Tuning a minibinder against an endonuclease domain-containing protein

The target is an endonuclease domain-containing protein from unclassified Candidatus Gracilibacteria.

Target sequence, possibly a single domain: MIVPDIIKQAARDLRKNMTPAEKNLWEYIKSGKLEGKNFLKQKPIFMFEEDSGFPGYVIADFICLEYKLIIEIDGNIHYTPEVLELDLYKQEMLLEKGFTVLRFRNEEILNNIDKVLSKIAASFL

Starting minibinder, 82 residues: MSKRERILRFAEELEEALERVLRGEADVESLFRVFAKFIKESRKENFLALDVLRELYKRADDEDLEAVFKIVRSIIEYLKSQ

Here is the predicted structure of the unmutated complex.
């Protein structure tokens, strides 16, 4: 599958500019460190063929393909109703494609990493 | 309006908002509003804009405005080069 240039560029930029929370979590899950599971960073996921709109891709913060597990880290977000609707639609489509999505706040990663890791590991069961 | 015309308008609006923020004439939320407008106009098709907006909020939550501006500049540059 050919990933559009705009998607590839966005994924590269995000990988180059990881947040402290992203770096912290990555240190615990990289290289199979969490129960031998392989995670990828900032992975484009095809959602649908682009029709007359914009690219039909999602960029996951972290993903374990074996278990179809996506991990998303959120800041303090203030969505408009239209943005919230799109966010909910994204989660619905990921679920329909068989993904499990776990979402954590920045502070959970930075202040409660053990609890975060326990929740992630529990999803393997 | 064509996909390219929508993208070009978005790039122009984003560039204008960034310049205002850098001059101290607007806050960083004005950048987020440009993304929200673009998402509203795109309806249910623009997961990329949503994901980038998430990443901008994440970095703003860290008070890392330099990272926010760097990402926004990179997007503007890319979109205008297409």
């Amino acid at each position: 599958m050919i990933v559009p240039d705009i998607i590839k560029q966005a994924a590269r930029d995000l990988r180059k500019n990881m947040t402290p929370a992203e770096k912290n979590l990555w240190e615990y899950i990289k290289s199979g460190k969490l129960e031998g599971k392989n995670f990828l960073k900032q992975k484009p996921i095809f959602m649908f063929e682009e029709d007359s709109g914009f690219p039909g891709y999602v960029i996951a913060d972290f993903i374990c393909l074996e278990y179809k597990l996506i991990i998303e880290i959120d800041g303090n977000i203030h969505y408009t109703p239209e943005v919230l609707e799109l966010d909910l639609y994204k989660q619905e489509m990921l679920l329909e494609k068989g993904f499990t999505v776990l979402r954590f706040r920045n502070e959970e990663i930075l202040n409660n990493i053990d609890k975060v890791l326990s929740k992630i590991a529990a999803s393997f069961l | 309006m064509s996909k390219r015309e929508r993208i070009l308008r978005f790039a122009e609006e984003l560039e204008e908002a960034l310049e205002r923020v850098l001059r101290g004439e607007a806050d960083v939320e004005s950048l987020f509003r440009v993304f929200a407008k673009f998402i509203k106009e795109s309806r249910k098709e623009n997961f990329l804009a949503l994901d980038v907006l998430r990443e901008l909020y994440k970095r703003a939550d860290d008070e890392d405005l330099e990272a926010v501006f760097k990402i926004v500049r990179s997007i503007i540059e890319y979109l205008k080069s297409q």

Every structure and outcome here is a computed prediction, with no experimental confirmation.

The first variant combines K3R and D61E. Binder K3, in helix 1, rests on target G53, while binder loop residue D61 touches target G75 and N76 and hydrogen-bonds to N106. Is the predicted effect on affinity enhancing, neutral or detrimental? About neutral, so the starting design remains the parent. The arginine and glutamate bond to the backbones of target S52 and N76, respectively, apparently an even trade.

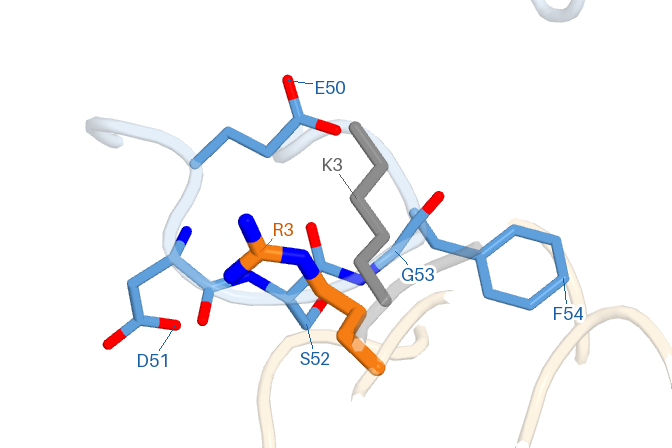
K3R beside target E50 to F54, with the old side chain gray, the new one orange and target residues blue. Here and below, any dashes link polar atoms that lie close in one sampled model; the text follows the consensus of the predictions, so the two can differ.

Binder L50, in helix 3, lies against target Y79, L86, D87 and K90. Is L50M likely to harm binding? Yes, it is predicted to. Methionine keeps the other contacts but loses target Y79, suggesting that branched leucine fits this spot better.

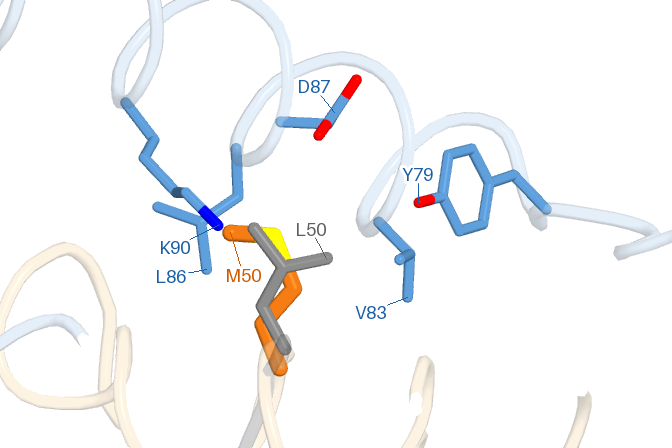
L50M among target Y79, V83, L86, D87 and K90.

Binder K40, in helix 2, touches target E82, and binder Y57, in helix 3, sits on target I77 and H78, bonding to the H78 backbone. Is K40M with Y57R bad news for predicted binding? Yes, it is. Methionine adds target V83, arginine trades the tyrosine's contacts for target Y79, and the binder shifts. Losing the ring may be the cause, though neither mutation is tested alone.

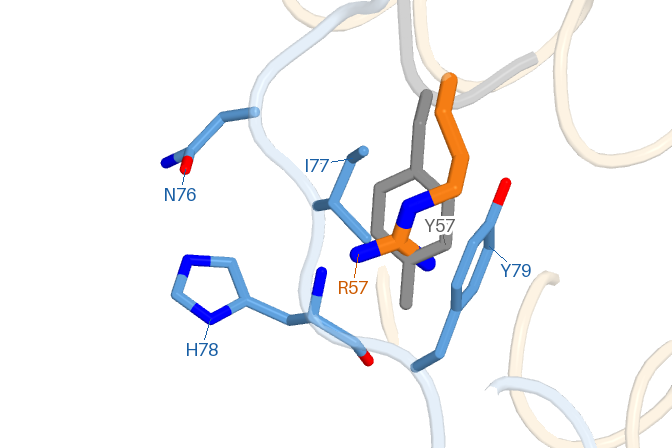
Y57R beside target N76, I77, H78 and Y79.

K3Y and L50R replace the lysine on target G53 and the leucine on target Y79, L86, D87 and K90. Do they leave predicted binding unchanged? No, it goes down. The binder repositions, with tyrosine at target M1 and I2 and arginine on target L86 and Y89. A long, charged side chain probably suits the leucine's site poorly.

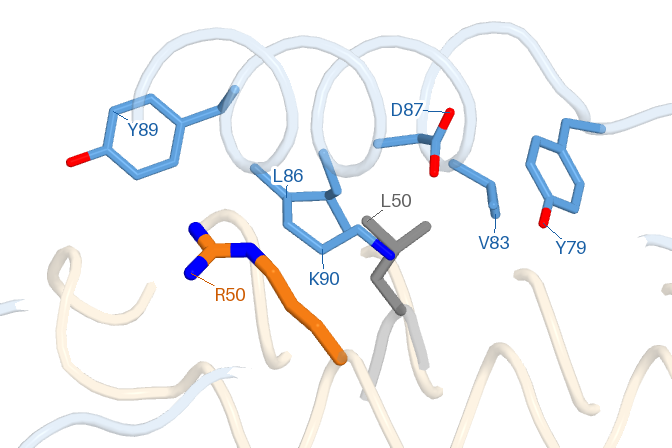
L50R among target Y79, L86, D87, Y89 and K90.

K3D reverses the charge of the binder residue next to target G53. Does it weaken predicted binding? No, binding looks unaffected, and the parent stays. Aspartate touches target S52 and G53, so charge here seems to matter little in this parent.

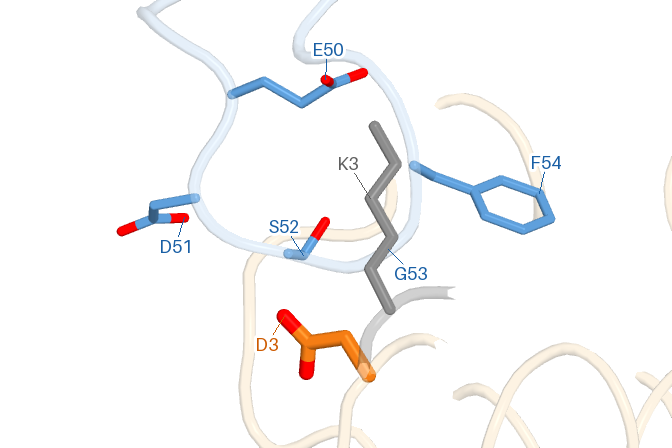
K3D beside target E50 to F54.

Binder K58, in helix 3, forms salt bridges with target E22 and D61 and leans on T19 and I73. How would you classify the predicted effect of K58H? Detrimental. Histidine keeps target T19 and I73 and bonds to N106, but both salt bridges vanish, probably because it is shorter and mostly uncharged.

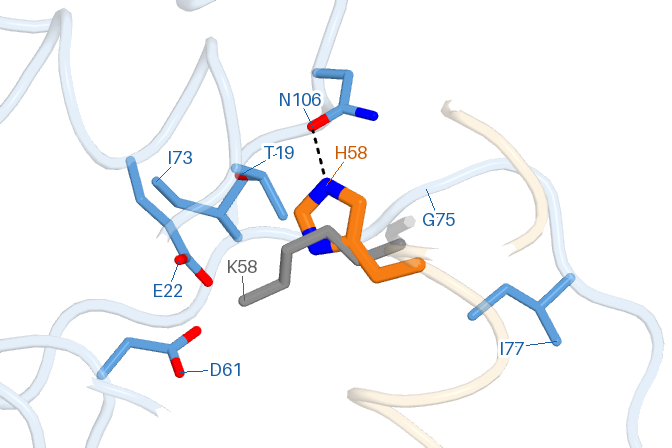
K58H among target T19, E22, D61, I73 and N106.

Binder loop residue E45 only grazes the target, while binder D61 meets target G75, N76 and N106. Are E45A and D61Y likely to be harmful together? Yes, predicted binding falls. Alanine makes no steady contact, and tyrosine touches only target N76. The lost hydrogen bond to target N106 is not a full explanation, since the earlier D61E variant loses it without penalty.

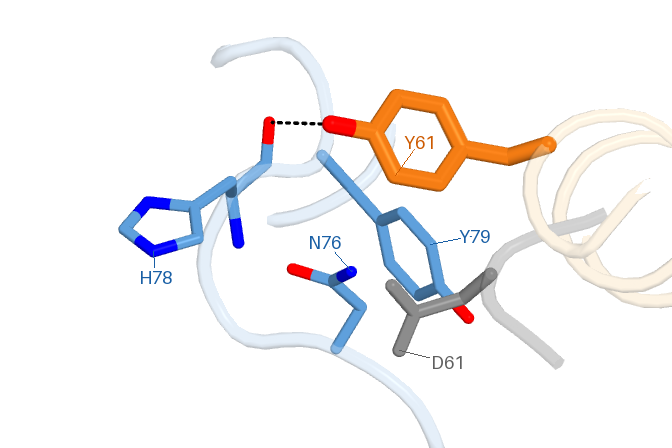
D61Y near target N76, H78 and Y79, with the old binder laid onto the new pose.

Binder D51, in helix 3, bonds to the backbone of target I59 and forms a salt bridge with target K90. Might D51E be bad news? No, it is good news for predicted binding, and this variant becomes the parent. Glutamate keeps both interactions and also lies against target V58. Its extra carbon plausibly improves the fit enough to offset the nearby negative charge of target E72.

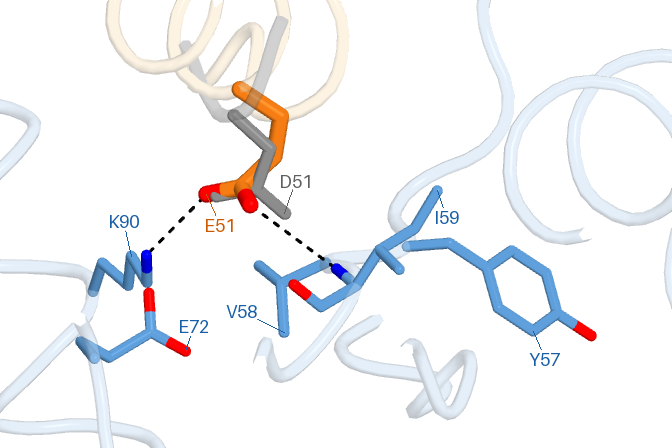
D51E among target Y57, V58, I59, E72 and K90.

Binder loop residue K44 now touches target D51, and binder K58 still pairs with target E22 and D61. Do K44G and K58M leave binding unchanged? No, predicted binding drops sharply. Glycine only brushes target L86, while methionine touches target T19, E22 and I73 without salt bridges. As with histidine, the missing positive charge at 58 is the likely cost.

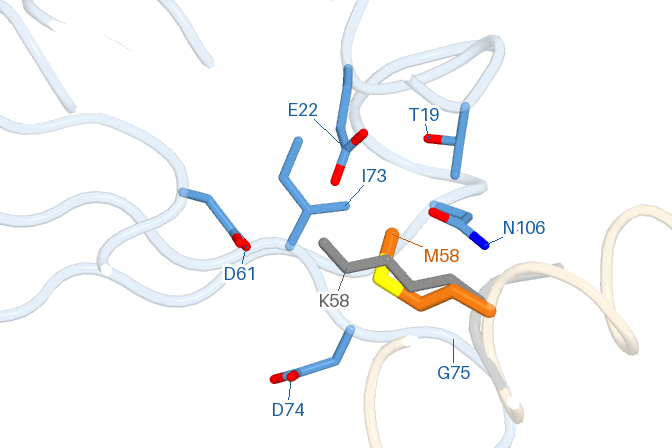
K58M among target T19, E22, D61 and I73.

Binder F47, in helix 3, nestles among target M47, F48, V58, L86, Y89, K90 and M93. Does F47V, with K44G replacing the lysine on target D51, weaken predicted binding? Yes, it does. Valine reaches only target F48 and V58 in that pocket, and glycine contributes little contact. A small side chain probably leaves this largely hydrophobic pocket underfilled.

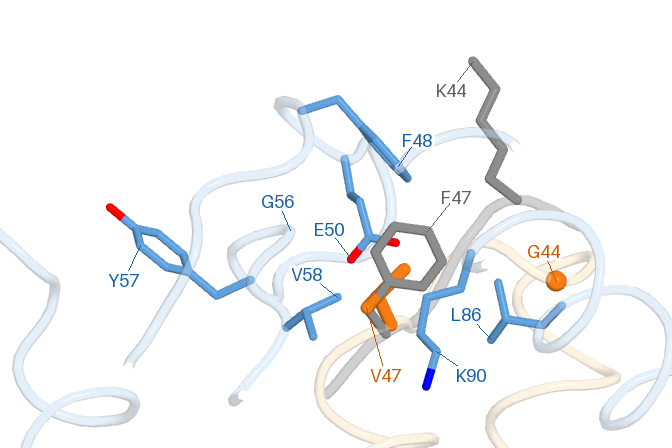
F47V and K44G near target F48, E50, V58, L86 and K90.

In this parent, binder Y57 covers target N76, I77 and H78. Is Y57Q expected to be enhancing, neutral or detrimental? Detrimental. Glutamine retains only target I77, which suggests that this loop favors a broad ring.

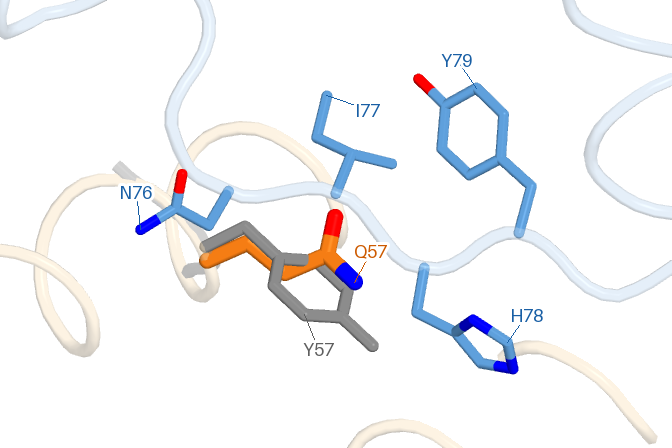
Y57Q beside target N76, I77, H78 and Y79.

Binder R59, in helix 3, bonds to the backbone of target N17 and touches T19, and binder Y78, in helix 4, rests on target I6. Is R59L with Y78H likely to hurt? Yes, predicted binding is far weaker. Leucine touches target N17 without the hydrogen bond, and histidine moves to target D5 and Q9. Either the polar or the hydrophobic loss could be responsible.

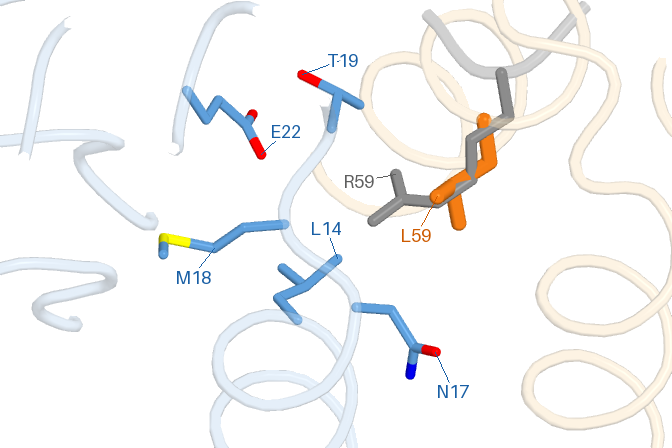
R59L near target L14, N17, M18, T19 and E22.

Binder loop residue N46 bonds through its backbone to target E50, and binder L48, in helix 3, touches target I7 and F54. Are N46S and L48F bad news for binding? No, the prediction improves, and both enter the parent. Serine makes only glancing contact, while phenylalanine keeps target I7 and F54 and bonds through its own backbone to E50. The ring may fill this hydrophobic surface better, but the credit belongs to the pair.

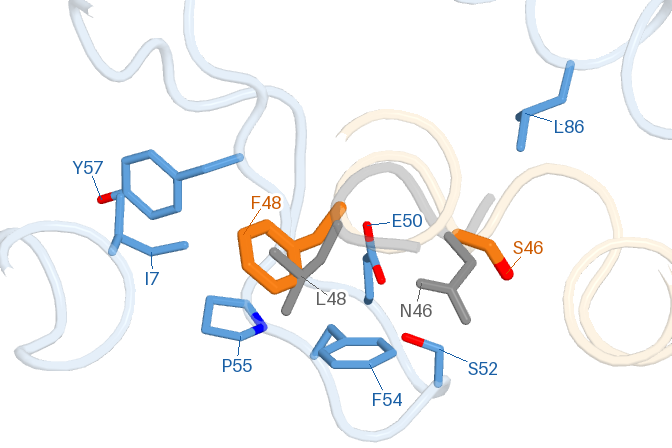
L48F and N46S near target I7, E50, S52, F54 and L86.

Binder E55, in helix 3, touches target L14 and sits near target E22 and D61, the acids paired with binder K58. Do E55W and K58Y leave predicted binding where it is? No, it goes down. Tryptophan spreads along the target helix from I6 to L14, and tyrosine reaches target L14, I77 and the I73 backbone. The added surface apparently cannot make up for the lost salt bridges.

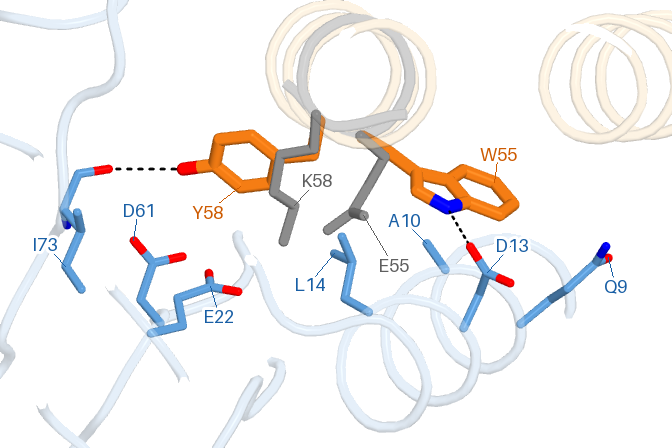
K58Y and E55W near target D13, L14, E22, D61 and I73, with the old binder laid onto the new pose.

Binder K44 now leans on target Y89, while binder loop residue D64 has no lasting target contact. Do K44G and D64N weaken predicted binding? No, they strengthen it, and both are carried forward. Asparagine bonds to the backbone of target M18, glycine skims target L86, and binder F48 gains a backbone-to-backbone bond with target Y57. These bonds may explain the gain. K44G also appears in two losing variants and is not isolated, so its own effect is unclear.

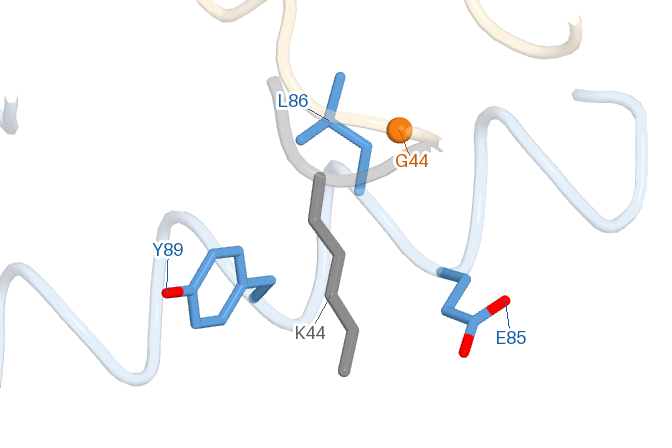
K44G near target E85, L86 and Y89.

Binder V52, in helix 3, has no steady partner on the target, and binder D61 now just grazes target N76. How would you classify V52F with D61E? Strongly detrimental in the prediction. Phenylalanine reaches target I6 and A10, and glutamate bonds to target N76 and N106, but the backbone bond to target Y57 disappears. Since D61E is tolerated in an earlier pairing, suspicion falls on the bulk at 52, which may disturb how helix 3 sits.

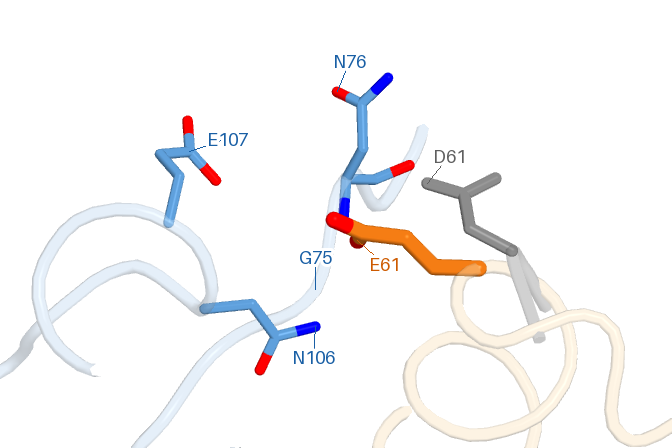
D61E beside target G75, N76, N106 and E107.

Binder K3 now forms a salt bridge with target D51, and binder L53, in helix 3, lies on target Y79 and V83. Are K3E and L53Q likely to be harmful? Yes, predicted binding falls steeply. The salt bridge goes, glutamine keeps only target V83, and binder L50 and Y57 also lose target Y79. Both charge reversal and a polar group in a hydrophobic cluster could contribute; the neutral result for K3D comes from a parent without this bridge.

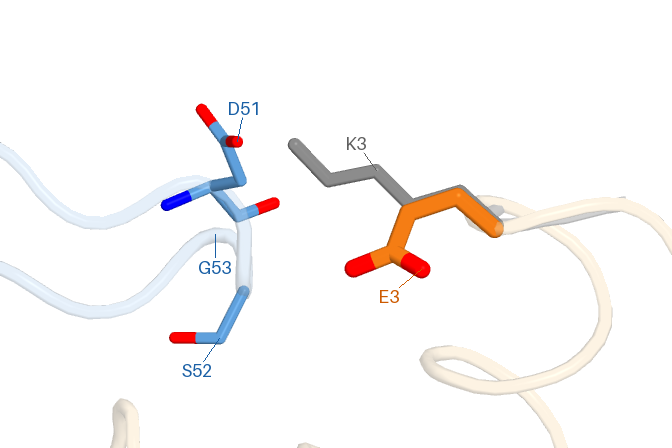
K3E beside target D51, S52 and G53.

Binder Y57 now spans target I77, H78 and Y79 and bonds to the H78 backbone. Is Y57Q bad news in this parent? Yes, predicted binding declines. Glutamine preserves the hydrogen bond and the contact with target I77, so the ring's wider packing seems to be what matters.

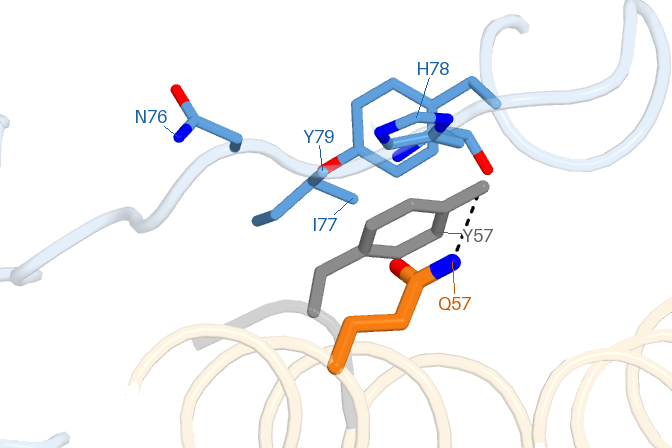
Y57Q near target N76, I77, H78 and Y79.

Binder A67, in helix 4, touches target N17. Does A67L leave predicted binding unchanged? No, it goes down. Leucine adds target D13 and L14, while binder I71 loses target A10. Crowding is possible, but the contacts do not clearly explain the result.

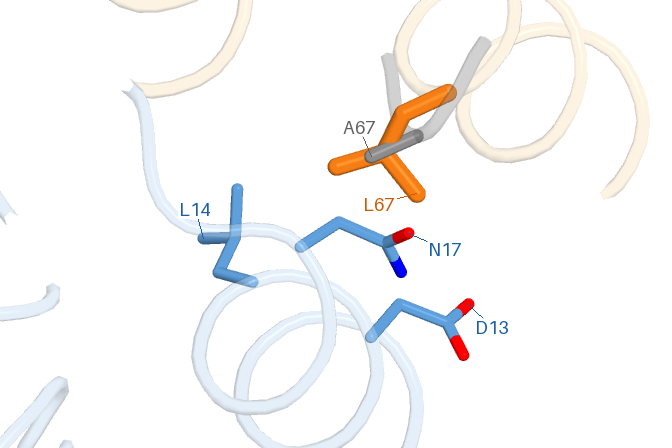
A67L beside target D13, L14 and N17.

The best design carries K44G, N46S, L48F, D51E and D64N. It is predicted to bind far better than the starting design, with a confidently modelled interface.

Final sequence: MSKRERILRFAEELEEALERVLRGEADVESLFRVFAKFIKESRGESFFALEVLRELYKRADDENLEAVFKIVRSIIEYLKSQ

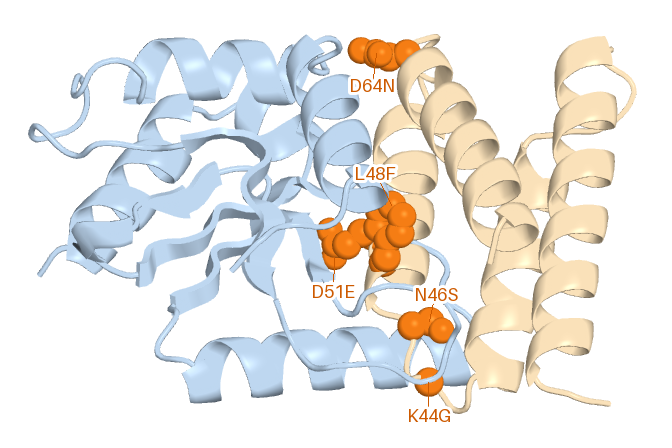
The final complex, with the target pale blue, the binder pale orange and side chains that differ from the start as orange spheres.

The predictions favor a binder anchored by helix 3. Its hydrophobic side wants a large ring at 47 for the pocket around target M47, Y89 and M93, leucines at 50 and 53 around target Y79, and tyrosine at 57 along target I77 to Y79. Its charged side wants glutamate at 51 for target K90 and lysine at 58 for target E22 and D61. Binder R54, never mutated, pairs with target D61, E72 and D74, and binder R59 and Y78 look worth keeping, though they are only tested together.

Around that core, the predictions favor serine at 46 together with phenylalanine at 48, and glycine at 44 together with asparagine at 64. They argue against removing the charge at 58, giving up the rings at 47 or 57, placing polar groups at 50 or 53, and adding bulk at 52 or 67, even when the larger side chain touches more of the target.